Antibody substitutions at the surface of Methanobrevibacter Gar1

The antibody covered a patch of strands and loops on Gar1, an H/ACA RNA-protein complex component from Methanobrevibacter. The patch took in the target's N-terminal strand, a loop rich in polar and charged residues, and a segment running from a loop into a further strand. All structures and binding effects described here came from computation, not from experiment.

Target sequence: MSMNYLGTVLHISNSGKLIARSNTTPPSGAFIYNNDKNKVGKIANVFGPTKKPFIAINLFKSVDKNSFLSADDLYVSLNSQKRKRRGQHGKKKKKKN

Starting antibody Fv: VH: QVQLQQSGAELVKPGASVKLSCKASGYNFTDYVLYWVKQRPGQGLEWIGEIIPSSGEANFNEKFKSKATLTVDKSSSTAYMQLSSLTSEDSAVYYCTRYRKSTYWGQGTLVTVSA VL: DIQMTQSPASLSVSVGETVTITCRASENIGQGLAWYQQKQGKSPQLLVYAAELLADGVPSRFSGSGSGTQYSLKINSLQSEDFGSYYCQHYYNLPYTFGGGTKLEIK

This is the structural model for those sequences.
Amino acid sequence: MSMNYLGTVLHISNSGKLIARSNTTPPSGAFIYNNDKNKVGKIANVFGPTKKPFIAINLFKSVDKNSFLSADDLYVSLNSQKRKRRGQHGKKKKKKN
Amino acid sequence: QVQLQQSGAELVKPGASVKLSCKASGYNFTDYVLYWVKQRPGQGLEWIGEIIPSSGEANFNEKFKSKATLTVDKSSSTAYMQLSSLTSEDSAVYYCTRYRKSTYWGQGTLVTVSA
Amino acid sequence: DIQMTQSPASLSVSVGETVTITCRASENIGQGLAWYQQKQGKSPQLLVYAAELLADGVPSRFSGSGSGTQYSLKINSLQSEDFGSYYCQHYYNLPYTFGGGTKLEIK
Repeated sequence: MSMNYLGTVLHISNSGKLIARSNTTPPSGAFIYNNDKNKVGKIANVFGPTKKPFIAINLFKSVDKNSFLSADDLYVSLNSQKRKRRGQHGKKKKKKN
Repeated sequence: QVQLQQSGAELVKPGASVKLSCKASGYNFTDYVLYWVKQRPGQGLEWIGEIIPSSGEANFNEKFKSKATLTVDKSSSTAYMQLSSLTSEDSAVYYCTRYRKSTYWGQGTLVTVSA
Repeated sequence: DIQMTQSPASLSVSVGETVTITCRASENIGQGLAWYQQKQGKSPQLLVYAAELLADGVPSRFSGSGSGTQYSLKINSLQSEDFGSYYCQHYYNLPYTFGGGTKLEIK
């Protein structure tokens, strides 16, 4: 139970990243979850104003980038960057369907 | 049409248990987390807990952790809340709800605990 | 647990007035906040989420604002159908607690 509300979806970037707006600066590399507590990706970049940053998210390949709607809520896990899992490459979790 | 249809009113004795149901229709049941909310007569809202239908995992407000048990039946798209060791403090309307930017609430189930 | 302090507890106002209801969180909730309306004998209905975004079908006379620990719901040009109870709820982290509510009565 180490998830905090991050902010809301804005759009998918030209490079295929999920772009969100937040009111807090999340830990770099943290895992991102959707409203239904499914892991969808990791933070790639944090940019823009310090008090209201934009968050770029690398979605896992199994996640359908077209499933996100503008203003969908997102959550960020705490301390997930501190725990390296076996085979980070090639062992990313997949979104069902 | 999304609907959350809750089971009917319950009149129960102190010390008993009751199992309330919340049947979902009009959407994919396993795609959305469900919350349960308590409202005593003339009082505000209390968040009891949530259930993730795809995994069956539940998370609770600590106040209700020993009082409530949350389960789902995926085949019938139904969520259940069992309340145990009932006392007069448990007399309330209980809601199930699907939270998002478009939320849906069940109609509520009145539980009356009376000797 | 994050405490939500909502004020006022009740308010008596006339149609056409502007109403502001406030919620204070015991810690920063990062705009993870919703506002609900509950009419007598009915289920609650979502008005605002993410502190500032209107739910589908909610009239534009409703608006939410705030950040950090201080949040408000504003109702411009109050209509007779707006009376009832209003609740804030944070959803920053578990548990997702509600404020104590505000009963809005029409004079």

Residues are numbered sequentially along each chain, not by an antibody scheme. At the start, heavy-chain Val33, Glu50 and Ile52 and light-chain Tyr96 met the target's Asp36 and Lys37. Light-chain Tyr91 and Tyr92 lay against target Tyr5, while heavy-chain Lys101 and light-chain Tyr49 reached target Ser70 and Ala71. Each mutant was built on the best design so far and compared with it.

Heavy-chain I52E with light-chain G30Q/Y92N ranked lower. In CDR-H2, Ile52 had packed against target Lys37, whereas glutamate only grazed Asp36, a like charge. In CDR-L3, Asn92 kept the backbone pairing and packing with target Tyr5 but lost tyrosine's hydrogen bond and packing with Asn4. New packing between light-chain Gln30 and target Thr24 apparently did not compensate.

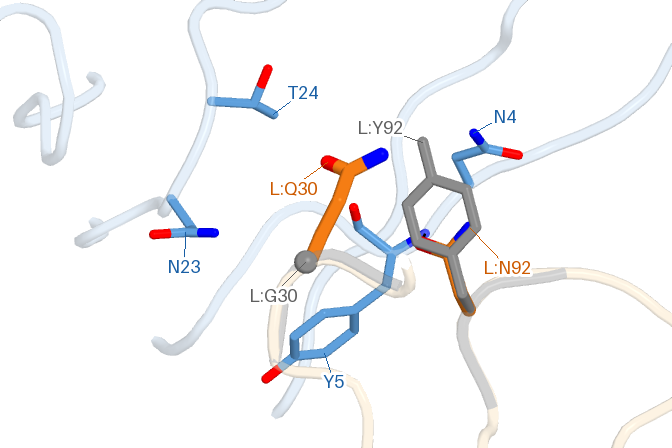
Light-chain Y92N and G30Q near target Asn4, Tyr5, Asn23 and Thr24, with the old binder laid onto the new pose, old side chains gray, new ones orange and target residues blue. The close-ups each come from a single predicted structure, whose polar contacts are dashed; the discussion ignores those that don't recur across predictions.

Heavy-chain I52Q with light-chain Y92V ranked far lower. No reliable pose emerged, so there were no new contacts to read. The substitutions removed the isoleucine beside target Lys37 and the ring beside Asn4 and Tyr5, and either loss could have mattered.

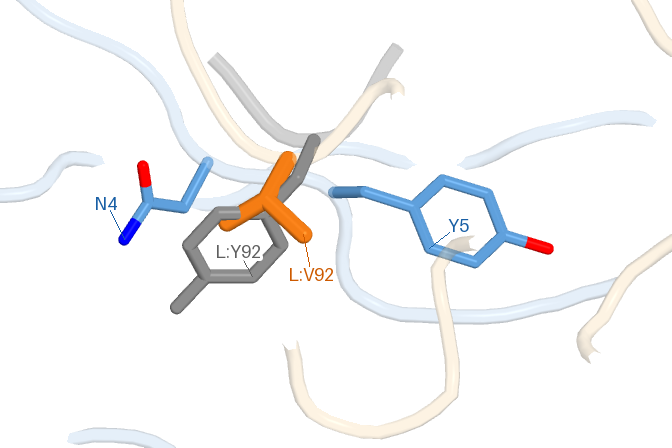
Light-chain Y92V with target Asn4 and Tyr5.

With light-chain I29Y/Y96Q, the modelled interface deteriorated sharply. Ile29 in CDR-L1 had brushed target Tyr5, and Tyr96 in CDR-L3 had hydrogen-bonded to target Lys37. Neither replacement held a consistent contact, and new heavy-chain packing on target Asn35, Asp36 and Asp73 did not rescue the mutant.

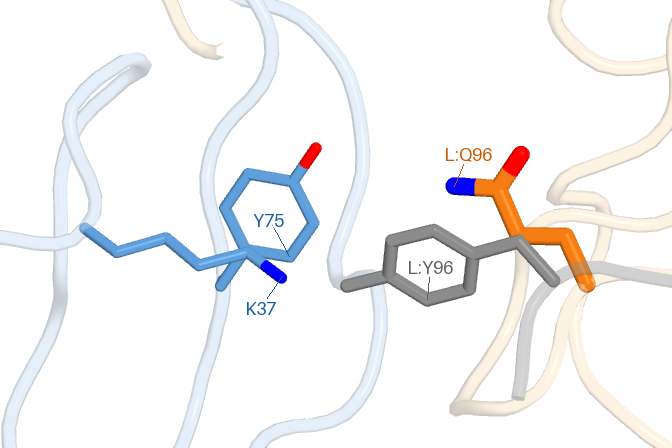
Light-chain Y96Q with target Lys37 and Tyr75.

Heavy-chain D31E with light-chain G30S left the ranking essentially unchanged. The CDR-H1 acid still only skimmed target Asp36, and the CDR-L1 serine stayed as loosely placed as glycine beside target Tyr5, Asn23 and Thr24. These conservative changes at the rim were not kept.

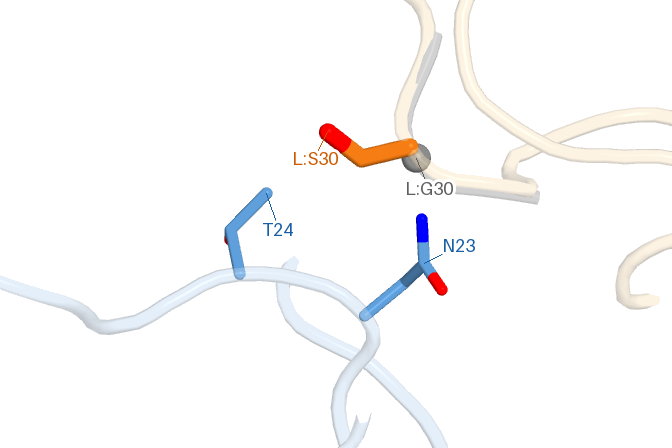
Light-chain G30S with target Asn23 and Thr24.

Combining heavy-chain I52L with light-chain A50M produced a much lower rank. Leucine still packed on target Lys37. In CDR-L2, alanine had only just reached target Tyr5 and Thr8, while methionine pressed against Thr8 and Ser22. The pose moved, and heavy-chain Arg100 gained a salt bridge to target Asp72. The longer methionine may have pushed the antibody out of place, so added contacts need not have meant a better fit.

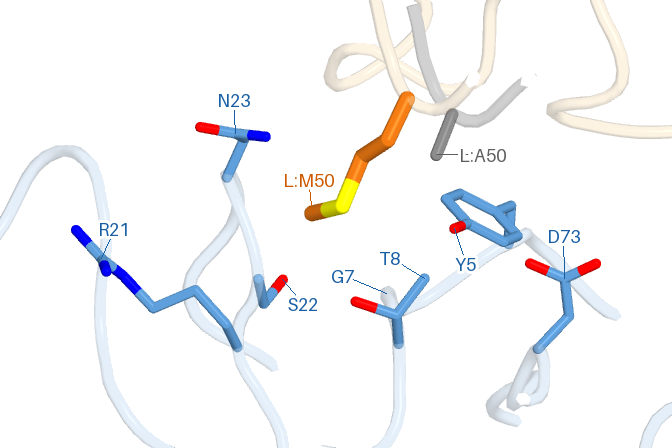
Light-chain A50M among target residues including Tyr5, Thr8 and Ser22.

Heavy-chain R100G with light-chain A50K/L53Y also ranked far lower, and its pose was uncertain. The original residues had made only faint contacts: heavy-chain Arg100 with target Asn35, and the two CDR-L2 residues around target Tyr5, Thr8 and Ala71. Crowding in CDR-L2 or a more flexible CDR-H3 were possible causes, but the contacts could not decide between them.

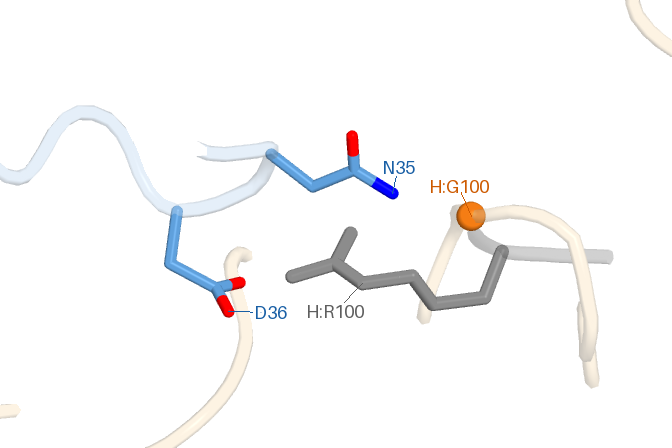
Heavy-chain R100G near target Asn35 and Asp36, with the mutant laid onto the earlier design's pose.

The modelled interface deteriorated greatly with heavy-chain K101R and light-chain G32L, again leaving no dependable pose. Lys101 in CDR-H3 had donated a hydrogen bond to the backbone of target Ser70, something arginine can also do. Gly32 in CDR-L1 had sat close to target Tyr5, where there may have been no room for leucine.

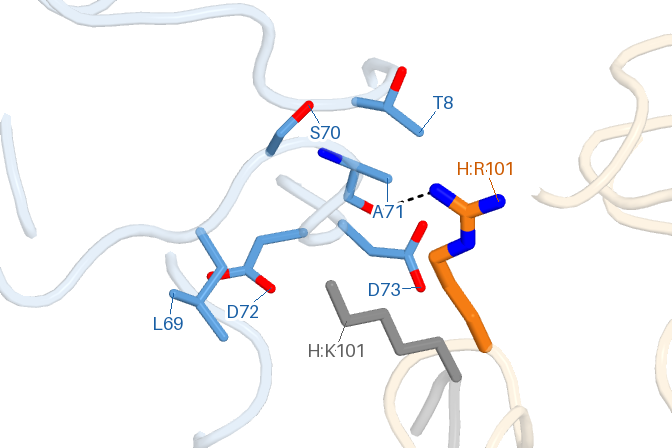
Heavy-chain K101R among target residues including Leu69, Ser70, Ala71 and Asp72.

Heavy-chain Y99R with light-chain Q31G improved the modelled interface. Tyr99 in CDR-H3 had hardly reached target Asp73, but arginine formed a salt bridge with it and a hydrogen bond to Tyr75. Neighboring heavy-chain Arg100 gained a salt bridge to target Asp72, so adjacent positive charges now faced adjacent acids. Light-chain Gly31 gave up glutamine's packing on target Asn23. Charge pairing was the likeliest source of the gain, though the substitutions were not tested apart. Both were carried forward in the new best design so far.

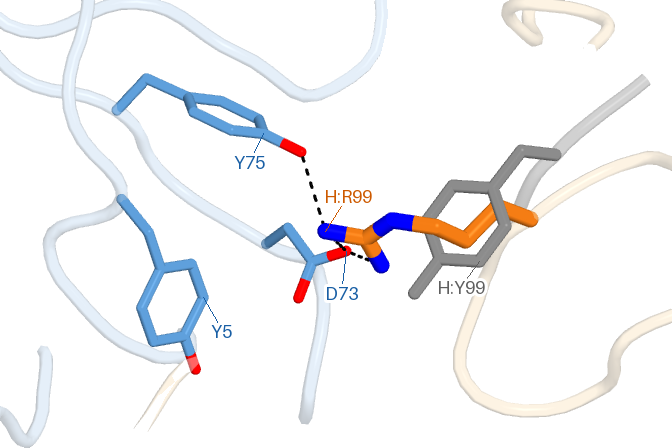
Heavy-chain Y99R with target Tyr5, Asp73 and Tyr75.

Heavy-chain D31R/R100V with light-chain Y91R ranked lower. Valine preserved the packing on target Asn35 but could not keep the salt bridge to Asp72. Heavy-chain Arg31 took over that bridge and also engaged target Ser67, while Arg99 gained packing on target Tyr75. In CDR-L3, Arg91 traded tyrosine's packing on target Tyr5 for a hydrogen bond from its own backbone to Tyr75. Either the relocated charge or the missing ring might have accounted for the decline.

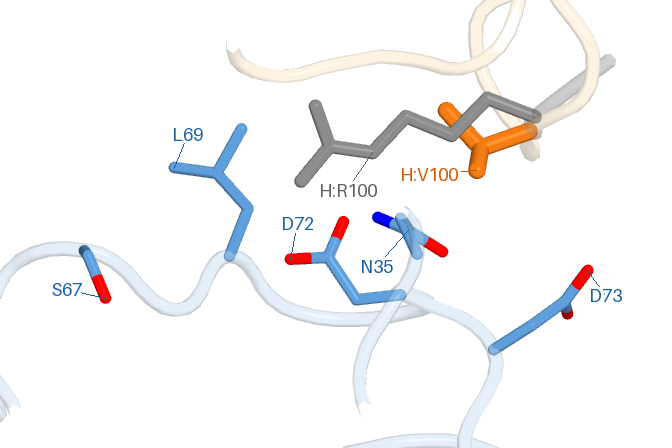
Heavy-chain R100V with target Asn35, Ser67, Leu69, Asp72 and Asp73.

Heavy-chain Y32H/K101R ranked about level with the best design so far and was not adopted. In CDR-H1, histidine kept tyrosine's light touch on target Asp36 and lost the one on Leu69. At position 101, lysine had by now been packing on target Ala71, and arginine instead hydrogen-bonded to the Ser70 backbone. Its tolerance here suggested that light-chain G32L had caused the earlier collapse, although the background differed.

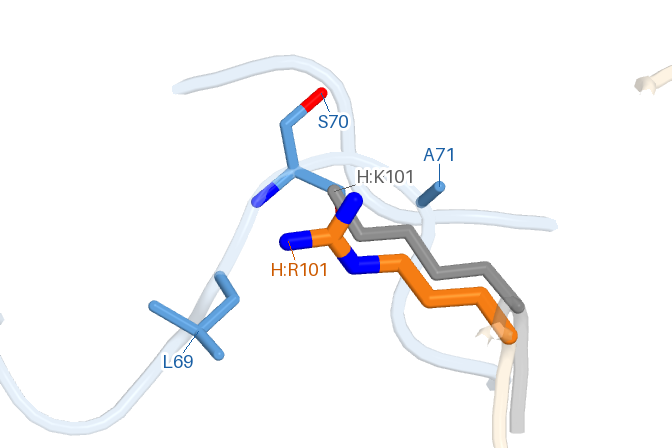
Heavy-chain K101R with target Leu69, Ser70 and Ala71.

Heavy-chain R99W with light-chain G32S/Y92F made the modelled interface deteriorate markedly. Tryptophan could not form the salt bridge to target Asp73 and merely brushed Tyr75, where arginine had made a hydrogen bond. Light-chain Phe92 retained packing on target Asn4 and the backbone pairing with Tyr5, but lost the Asn4 hydrogen bond and the Tyr5 packing. Light-chain Ser32 packed on target Tyr5, while Tyr49 came away from target Ala71. The result fitted a need for the polar groups at heavy-chain 99 and light-chain 92, without isolating either.

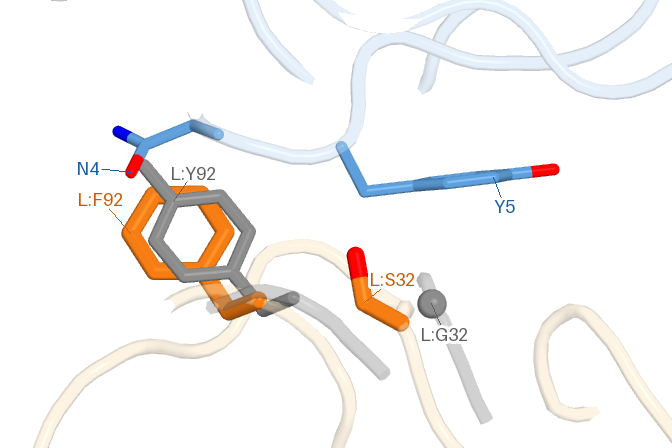
Light-chain Y92F and G32S with target Asn4 and Tyr5.

Light-chain G30N/Y96F made no appreciable difference to the rank and was set aside. Asn30 packed on target Thr24 and hydrogen-bonded through its backbone to Asn23, where glycine had been only loosely in contact. Phe96 lost the hydrogen bond to target Lys37 and just grazed Tyr75. Either that bond was dispensable while a ring remained, or the gain at position 30 offset its loss.

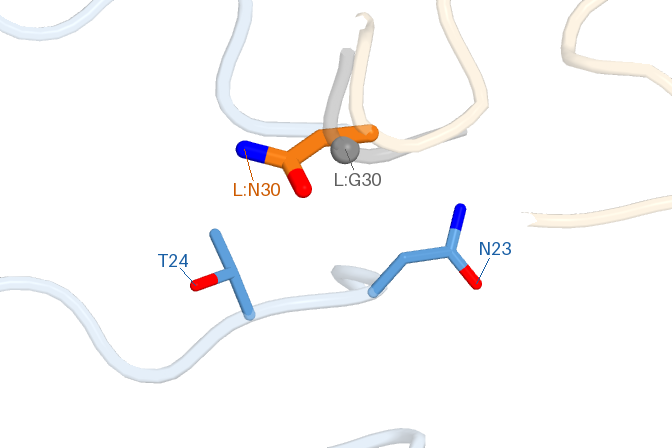
Light-chain G30N with target Asn23 and Thr24.

Heavy-chain Y35H/P53S ranked higher, and both substitutions joined the best design so far. In CDR-H2, Pro53 had made no lasting contact, whereas Ser53 formed a hydrogen bond through its backbone to target Asp36. Replacing proline frees a backbone NH and relaxes the loop, which may have helped. Position 35 in CDR-H1 had no stable target contact before or after, so contacts did not explain any part it played.

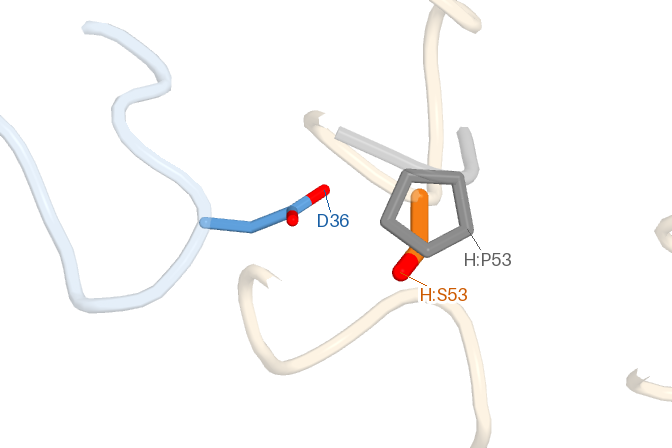
Heavy-chain P53S with target Asp36.

The modelled interface improved with heavy-chain Y32H/T103S and light-chain L53I. Heavy-chain Tyr32 had been packing on target Asn35, and histidine packed on Asp36 instead. Light-chain Ile53 settled against target Ala71, where leucine had only skimmed Thr8. Heavy-chain Ser103, like threonine, stayed clear of the target. Elsewhere, heavy-chain Arg100 and light-chain Tyr49 gained hydrogen bonds to the backbones of target Ser67 and Ala71 respectively, and heavy-chain Lys101 packed on target Leu69. This suggested closer seating along that whole segment. Y32H had earlier been part of a neutral mutant, and no single substitution could be credited. All three were carried forward.

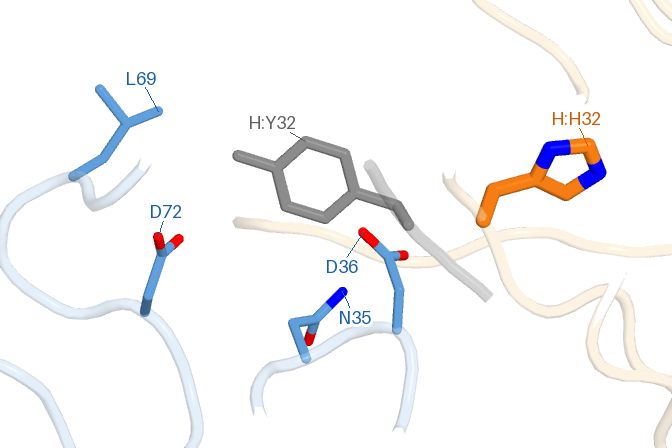
Heavy-chain Y32H with target Asn35, Asp36, Leu69 and Asp72.

Light-chain Y91F/N93L/L94D ranked far lower. Tyr91 had packed on target Tyr5, Asp73 and Tyr75 and hydrogen-bonded to Asp73. Phenylalanine, lacking the hydroxyl, kept only glancing contact with the two tyrosines. Light-chain position 93 remained marginal near target Met3, and position 94 still had no steady contact. Heavy-chain Glu50 also lost packing on target Lys37, and Arg100 lost its contacts with target Asn35 and Ser67. The hydroxyl may have anchored the wider arrangement, though the other substitutions could have distorted CDR-L3.

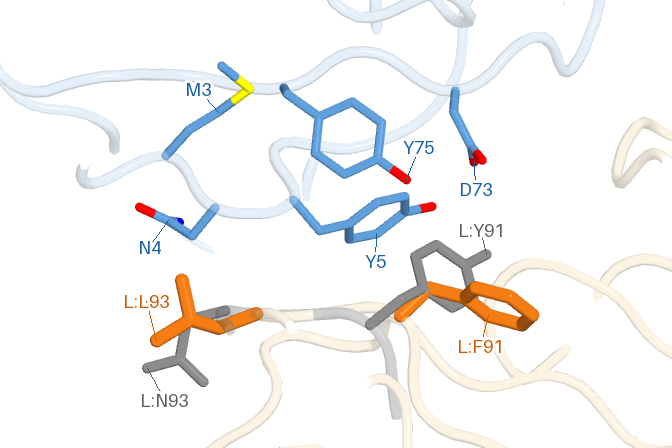
Light-chain Y91F and N93L with target Met3, Asn4, Tyr5, Asp73 and Tyr75.

With heavy-chain S54G/R100N, the modelled interface deteriorated. Glycine removed the CDR-H2 hydrogen bond to target Asn38. Arg100 had packed on target Asn35 and Leu69, bonded to the Ser67 backbone and paired with Asp72, while the short, neutral asparagine scarcely reached Asn35. Heavy-chain Lys101 picked up target Asp72 but left Leu69, and light-chain Tyr91 lost its hold on target Asp73. New hydrogen bonds from heavy-chain Val33 and Arg99 to target Asp36 and Tyr75 were apparently not enough.

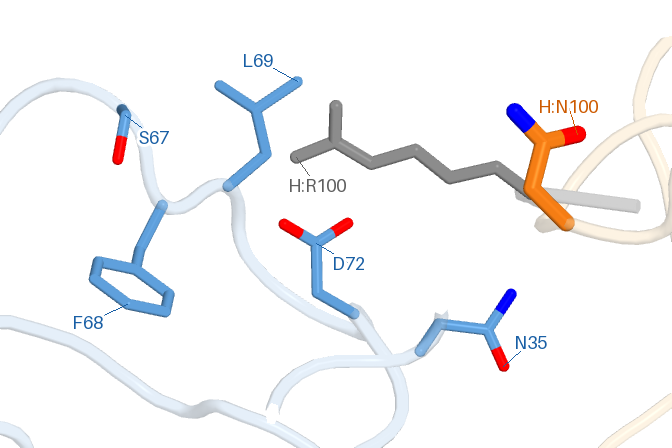
Heavy-chain R100N with target Asn35, Ser67, Phe68, Leu69 and Asp72.

The best design overall carried heavy-chain Y32H/Y35H/P53S/Y99R/T103S and light-chain Q31G/L53I. It ranked far higher than the starting antibody, and its interface was predicted with confidence.

Final antibody Fv: VH: QVQLQQSGAELVKPGASVKLSCKASGYNFTDHVLHWVKQRPGQGLEWIGEIISSSGEANFNEKFKSKATLTVDKSSSTAYMQLSSLTSEDSAVYYCTRRRKSSYWGQGTLVTVSA VL: DIQMTQSPASLSVSVGETVTITCRASENIGGGLAWYQQKQGKSPQLLVYAAEILADGVPSRFSGSGSGTQYSLKINSLQSEDFGSYYCQHYYNLPYTFGGGTKLEIK

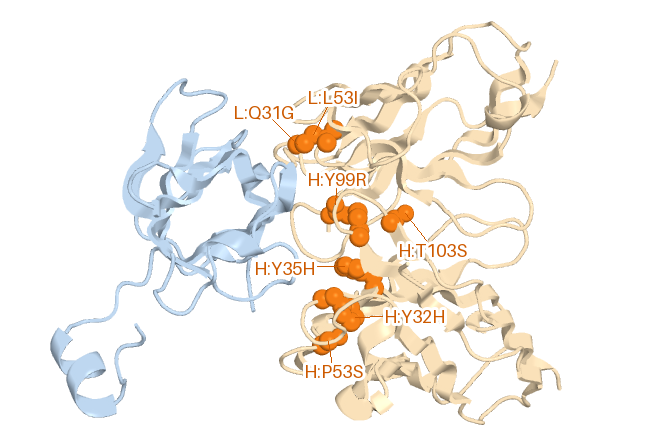
The whole final complex, with the target pale blue, the binder pale orange and side chains that differ from the start shown as orange spheres.

The predictions favored long, positive side chains facing the target's Asp73 and Asp72, supplied by heavy-chain Arg99 and Arg100, with lysine or arginine at heavy-chain 101 beside the target's Ser70 backbone. They favored tyrosines at light-chain 91 and 92, whose rings and hydroxyls served target Asn4, Tyr5, Asp73 and Tyr75. Target Lys37 was best met by an acid and hydrophobic packing, from heavy-chain Glu50, Val33 and Ile52, with a ring at light-chain 96. Heavy-chain His32 and Ser54 engaged target Asp36 and Asn38, and light-chain Tyr49 and Ile53 covered target Ala71.

The models argued against enlarging light-chain Gly32 or Ala50, removing the charge at heavy-chain 99 or 100, and replacing heavy-chain Ile52 or light-chain Tyr91 or Tyr92. Modest changes at light-chain 30 and heavy-chain 31 appeared tolerated. Because every mutant combined substitutions, each of these preferences remained an inference about predicted binding.